# Fitting a helical minibinder to a DUF2147 domain

A phenylalanine in a loop, directly after a second one in a strand, marks the binding site on this DUF2147 domain-containing protein from Alphaproteobacteria. Around the pair lie short strands and loops bearing leucine, valine and methionine, with charged residues among them.

Target sequence: MRTRVLALIAGLLAAMTPPAAKARGLEGFWRMDDPLEGMQAVLEVYTCRGESTLCGKIAAVVGPNIDRRDYLNNELLRGLKAQRDGTYKGKLKMPVGRLPALNAVVEKRGQNSIHFQACFFGQCRSGTMSRLQ

The starting binder is a helical protein of 94 residues that meets the site mainly through its first helix.

Starting sequence: SIERSVLKFFARGIKSGLGRLVKSGSSEFDDFFDFLKKYFEDPEDFDEFKDKLREPAKEGDLKKGLSILIDMFRKHAGDLADEFAELLKEVAKE

Co-folded model of the target and the binder:
Amino acid sequence: MRTRVLALIAGLLAAMTPPAAKARGLEGFWRMDDPLEGMQAVLEVYTCRGESTLCGKIAAVVGPNIDRRDYLNNELLRGLKAQRDGTYKGKLKMPVGRLPALNAVVEKRGQNSIHFQACFFGQCRSGTMSRLQ
Amino acid sequence: SIERSVLKFFARGIKSGLGRLVKSGSSEFDDFFDFLKKYFEDPEDFDEFKDKLREPAKEGDLKKGLSILIDMFRKHAGDLADEFAELLKEVAKE
């Protein structure tokens, strides 16, 4: 009886805790604040399949001279892992040629904005995205 | 174009990595050499390339080092060779 009561209480407490709260903070849809060479995109952030890290794919794209088939559903962000300082670190693989993955840093700036940075041998590019409802 | 803009970003990163290598010769750039090594089919050609960088590193001559790297991409780097070599030339003028 005491053992079953302890198991039920532990089960209830586990059911009441939110899933990986840090992962849920970035999950959702994000629009680029500044188009890249006229390309506008929406990023979907979600928990990677079979992992506790976050992934991101291009959910929508528009722009001049863009074949959307090259970009849509491309999972360009992988392995975003929460850090002690509140940032997320992972890899960014652009759907352009046979280029290496970049080290990416993503930071929430409030509930509806993120800042991202991607670097390659000390050269960095950054931008912001806004949450879509 | 988006593709050219992305390739140019990578070319600037290669220039930056080479600049640090030429000044220091540090093993901290193992990742840089590991990246470049993938463009050589014959490991002896990669070793020769590394030896060519010895004098620019001793002299601190980034421009000479970039010239060697541009020649390497044109000679050894397959399908990406001409694109990176051309973009490295462009970035070298910055």
């Amino acid at each position: 009886m005491r053992t079953r009561v302890l198991a039920l209480i532990a089960g209830l407490l586990a059911a009441m805790t939110p899933p990986a709260a840090k992962a849920r903070g970035l999950e959702g849809f994000w629009r680029m604040d500044d188009p890249l060479e006229g390309m506008q995109a929406v990023l979907e952030v979600y928990t990677c399949r079979g992992e506790s890290t976050l992934c991101g794919k291009i959910a929508a794209v528009v722009g001049p001279n863009i074949d959307r088939r090259d970009y849509l559903n491309n999972e360009l962000l992988r392995g975003l892992k929460a850090q002690r300082d509140g940032t997320y670190k992972g890899k960014l693989k652009m759907p352009v040629g046979r280029l290496p993955a970049l080290n990416a840093v993503v930071e929430k700036r409030g509930q509806n904005s993120i800042h991202f940075q991607a670097c390659f041998f000390g050269q960095c590019r950054s931008g912001t995205m806004s949450r879509l409802q | 174009s988006i593709e050219r803009s992305v390739l140019k970003f990578f070319a600037r990163g290669i220039k930056s990595g080479l600049g640090r290598l030429v000044k220091s010769g540090s093993s901290e750039f193992d990742d840089f050499f590991d990246f470049l090594k993938k463009y050589f089919e014959d490991p002896e050609d990669f070793d020769e390339f590394k030896d060519k960088l010895r004098e620019p590193a001793k002299e601190g001559d980034l421009k000479k080092g970039l010239s060697i790297l541009i020649d390497m991409f044109r000679k050894h780097a397959g399908d990406l060779a001409d694109e990176f070599a051309e973009l490295l030339k462009e970035v070298a003028k910055e």

Every structure, gain, loss and tie described here is a computational estimate rather than a measurement.

## 1. I2F

The mutant I2F scores above the starting design. Near the beginning of helix 1, isoleucine packs against the target's L36, E37, M39 and I66. Phenylalanine gives up E37, keeps the others and reaches Y71 and M94. The larger ring probably fills this mostly nonpolar patch more completely. The substitution is carried forward.

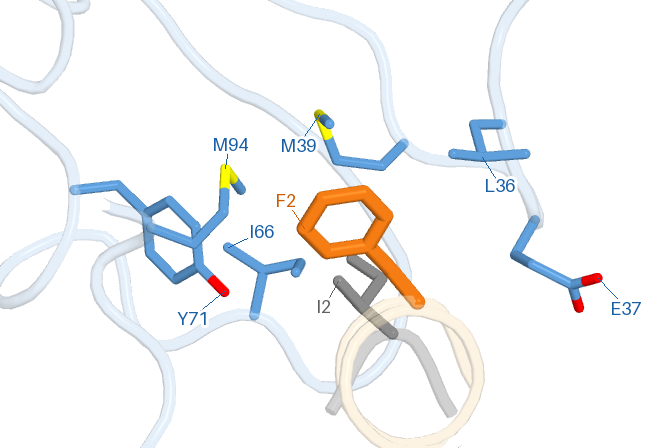
I2F beside target L36, E37, M39, I66, Y71 and M94, with the old side chain gray, the new one orange and target residues blue. The close-ups each come from a single predicted structure, whose polar contacts are dashed; the description keeps to bonds found in a majority of the models.

## 2. E3V

E3V scores level with the best design so far and is not kept. The binder's glutamate hydrogen-bonds to target Y71 and rests against Y71 and V96, whereas valine only grazes them. The hydrogen bond seems to contribute little overall, perhaps because water competes for it.

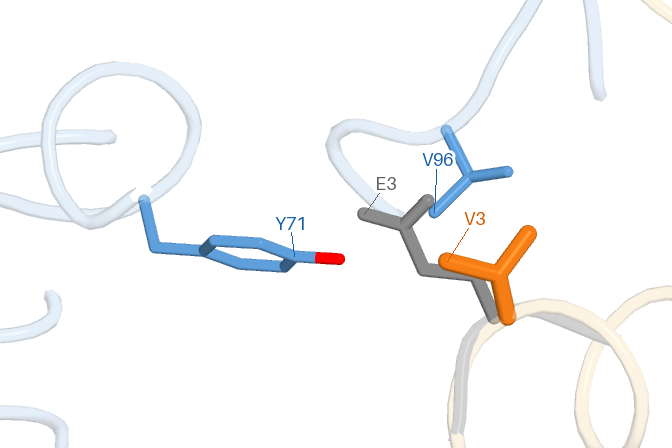
E3V with target Y71 and V96.

## 3. G13N

With G13N, the mutant falls far below the best design so far. This glycine in helix 1 lies just within reach of target F120, F121 and Q123. Asparagine packs against F120 and Q123, but other contacts disappear: binder F9 leaves C119, R12 leaves Q123, and S16 loses its hydrogen bond to the backbone of target F121. The added side chain appears to wedge the helix away.

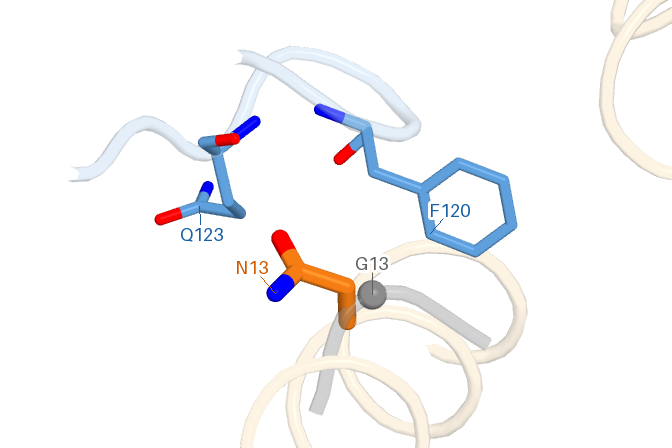
G13N with target F120 and Q123.

## 4. R12Q

R12Q ties with the best design so far. The binder's arginine lies against target Q123, close to the like charge of R125. Glutamine keeps the packing and hydrogen-bonds to R125 instead. The exchange looks chemically favorable but brings no clear gain, and R12 stays.

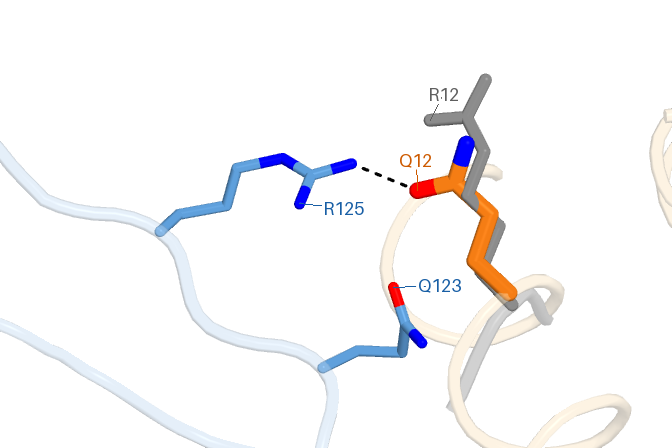
R12Q with target Q123 and R125.

## 5. F10D

The mutant F10D scores far below the best design so far. The phenylalanine, midway along the binding face of helix 1, sits among target L99, P100, L102 and F120. With aspartate, the binder cannot be placed reliably. Losing the ring and putting a charge against such nonpolar neighbors are both likely to be costly.

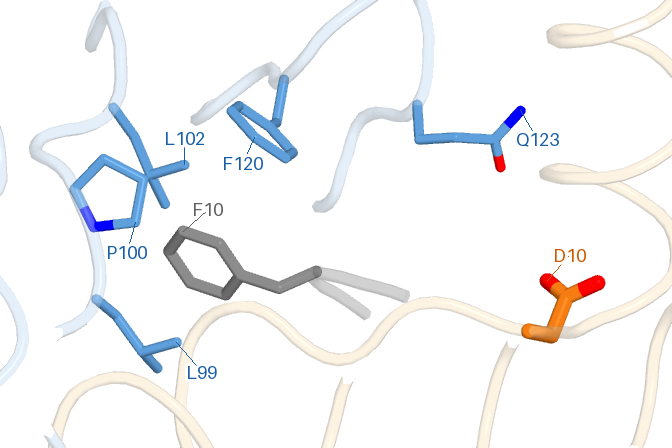
F10D laid onto the earlier design's pose, with target L99, P100, L102, F120 and Q123.

## 6. F84P

F84P scores below the best design so far. This position in helix 5 touches target L99 in the starting design, but now neither phenylalanine nor proline makes a lasting target contact. The cause may lie within the binder, since proline lacks the backbone NH that a helix uses for hydrogen bonding.

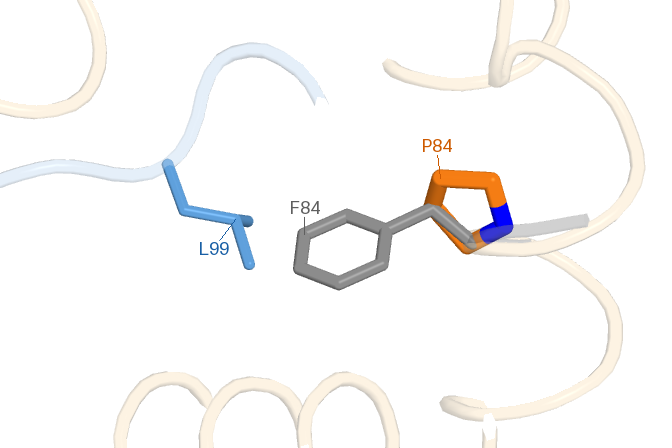
F84P with target L99.

## 7. E3I/G13K

Together, E3I and G13K score far below the best design so far. The binder's E3 had contacted target Y71 and V96, and G13 had lain close to F120, F121 and Q123; the mutant has no dependable binding pose. Lysine is the likelier cause, given the results for G13N and E3V, but neither substitution is tested alone.

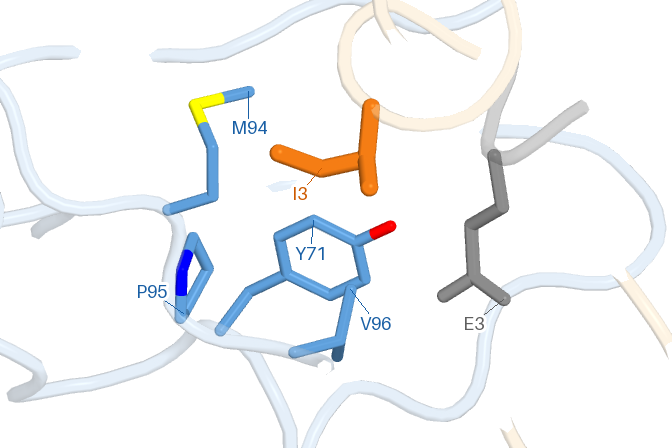
E3I with target Y71, M94, P95 and V96.

## 8. V6I

V6I scores on a par with the best design so far. Both side chains pack from helix 1 against target M94 and V96. The extra carbon seems to fit without finding a new partner, and valine is retained.

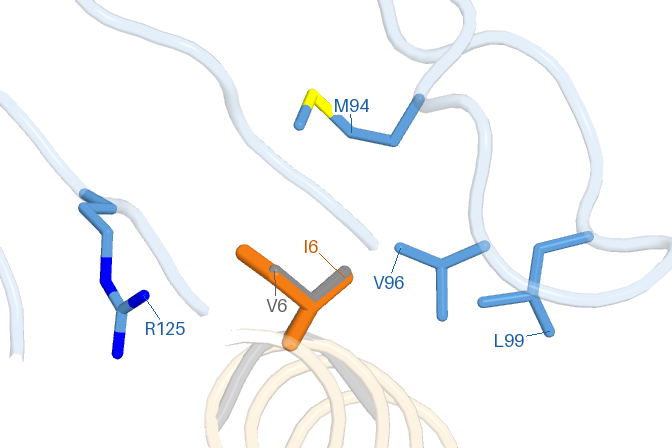
V6I with target M94, V96, L99 and R125.

## 9. F35Q/F84Y

The double mutant F35Q/F84Y scores about the same as the best design so far. In helix 2, glutamine keeps the phenylalanine's contacts with target F120 and F121 but loses P100. Y84, like F84, has no stable target contact. Elsewhere, binder E41 forms a salt bridge with target R98, and binder Y39 and S5 meet L99 and E37 respectively, while binder L7 leaves V96. Gains and losses may cancel, and neither substitution is kept.

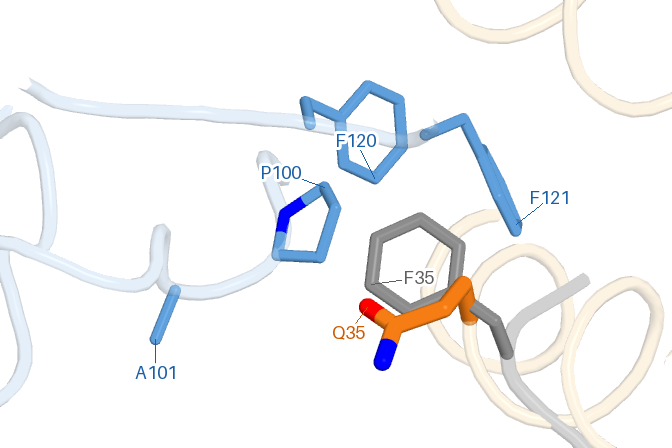
F35Q with target P100, A101, F120 and F121.

## 10. G17D

G17D drops the design far below the best so far. One helical turn beyond G13, this binder glycine just brushes target F121. The aspartate mutant yields no trustworthy pose, which suggests that a charged side chain is poorly accommodated so near the ring.

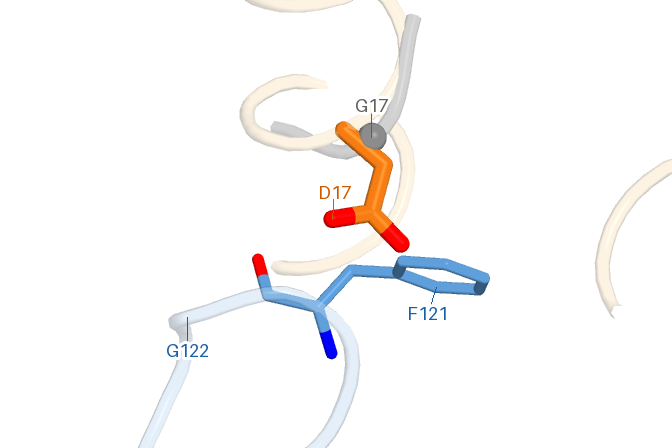
G17D laid onto the earlier design's pose, with target F121 and G122.

## 11. G17I

At the same position, G17I scores below the best design so far. Isoleucine packs against target F121, which glycine hardly reaches, and binder R12 no longer lies near target R125. Neither change explains the loss. Since both replacements do worse than glycine, space is probably limited here, with a nonpolar group less disruptive than a charge.

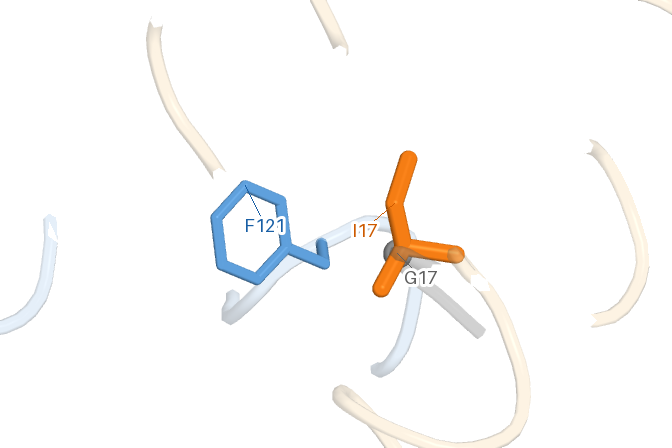
G17I with target F121.

## 12. R12W/R20E

R12W/R20E scores below the best design so far. Tryptophan preserves the contact with target Q123 and removes the like charge near R125. Farther along helix 1, arginine lightly touches target F121 and G122, while glutamate holds no contact. The loss cannot be assigned to either substitution.

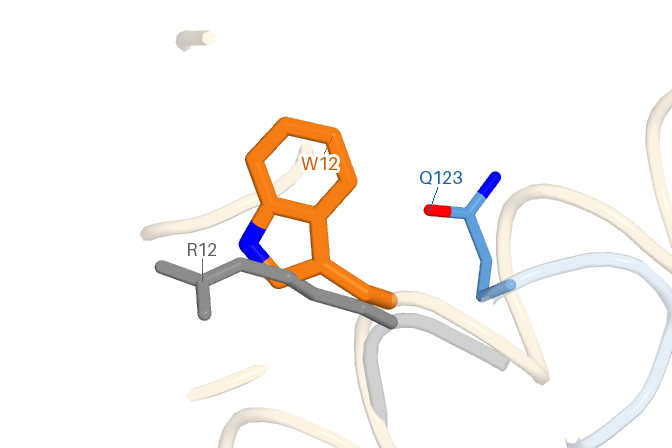
R12W with target Q123.

## 13. F9E

The mutant F9E lands far below the best design so far. The binder's phenylalanine spreads across the target's strands, touching L102, C119, F120, Q123, C124 and R125. With glutamate, the placement of the binder becomes uncertain. A possible attraction to R125 apparently cannot replace the broad packing of the ring.

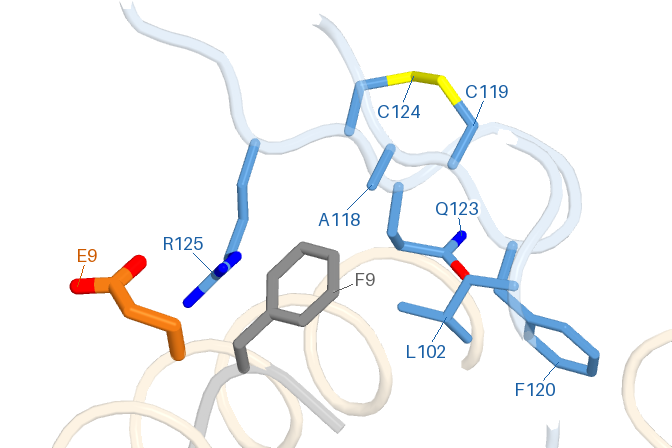
F9E with target L102, A118, C119, F120, Q123, C124 and R125.

## 14. I14T

I14T scores above the best design so far and is carried forward with I2F. Isoleucine in helix 1 packs against target F120, whereas the smaller, more polar threonine scarcely meets it. The contacts do not account for the gain, though less bulk beside G13 might let the helix settle more comfortably.

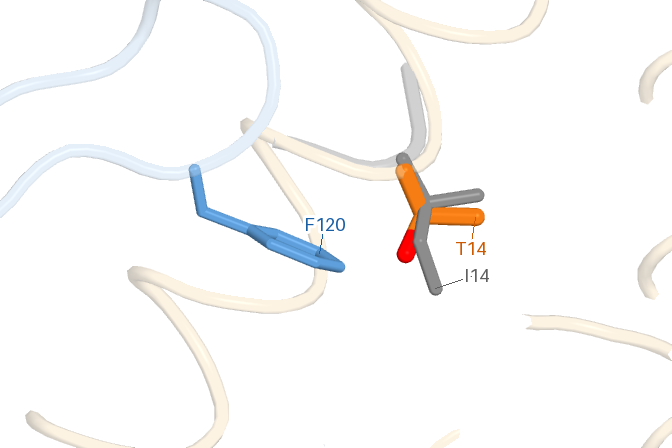
I14T with target F120.

## 15. E3I/S5N

E3I/S5N scores far below the best design so far. Before the change, binder E3 hydrogen-bonds to target Y71 and packs against V96, while S5 only skims E37. Afterward, no reliable pose emerges. Both mutants containing E3I fare badly, so isoleucine may be harmful even though valine is tolerated, but each carries another substitution that could be responsible.

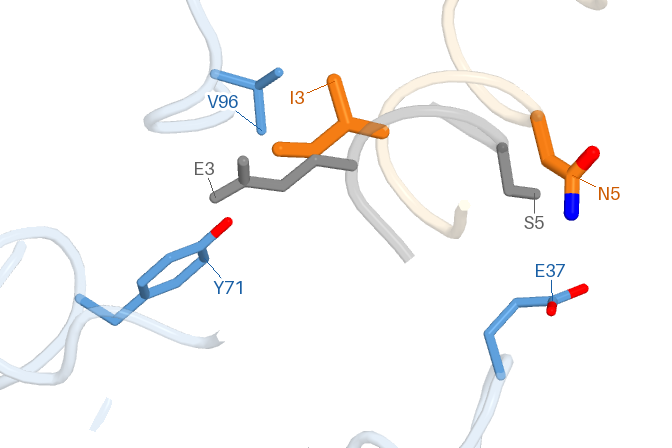
E3I/S5N laid onto the earlier design's pose, with target E37, Y71 and V96.

## 16. F10Y/D31E

The pair F10Y/D31E scores above the best design so far, and both are kept. Tyrosine preserves the ring's packing against target L99, P100, L102 and F120 and adds a hydrogen bond to the P100 backbone. In helix 2, the longer glutamate packs against target F121, which aspartate only grazes. Binder S5 also packs against target E37, while binder L80 leaves R98. Either substitution could explain the gain, and their effects are not separated.

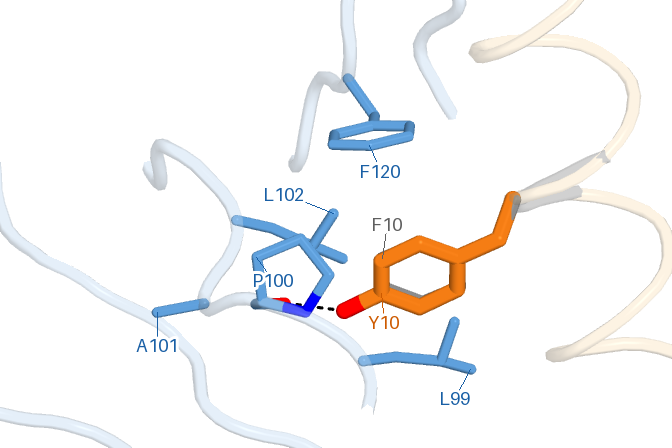
F10Y with target L99, P100, A101, L102 and F120.

## The final design

The best design overall carries I2F/F10Y/I14T/D31E. It scores far above the starting design, and its interface is predicted with confidence.

Final sequence: SFERSVLKFYARGTKSGLGRLVKSGSSEFDEFFDFLKKYFEDPEDFDEFKDKLREPAKEGDLKKGLSILIDMFRKHAGDLADEFAELLKEVAKE

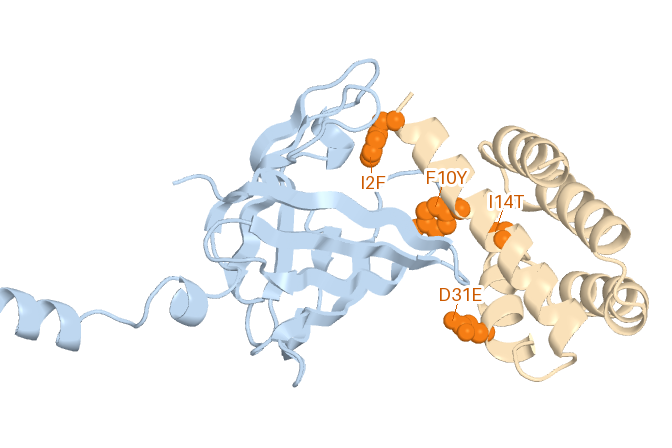
The whole final complex, with the target pale blue, the binder pale orange and the side chains that differ from the start as orange spheres.

## What this target wants from a binder

The predictions favor aromatic side chains along one face of helix 1. The binder's F2 covers the target patch around M39, I66, Y71 and M94, and F9 lies across the strands. Position 10 suits phenylalanine or tyrosine against L99, P100, L102 and F120, with tyrosine also able to hydrogen-bond to the P100 backbone. Valine or isoleucine serves at position 6.

Near target F120 and F121, the predictions favor little bulk on this helix: glycine at binder positions 13 and 17, and threonine over isoleucine at 14. In the final model, binder S16 hydrogen-bonds to the backbone of target F121, while binder R20, E31, F32 and F35 pack against that residue.

Binder positions 3 and 12 accept some change, although an extra hydrogen bond or contact does not guarantee a better design. The predictions argue against acidic residues at 9, 10 or 17, added bulk at 13 or 17, and proline at 84 in helix 5.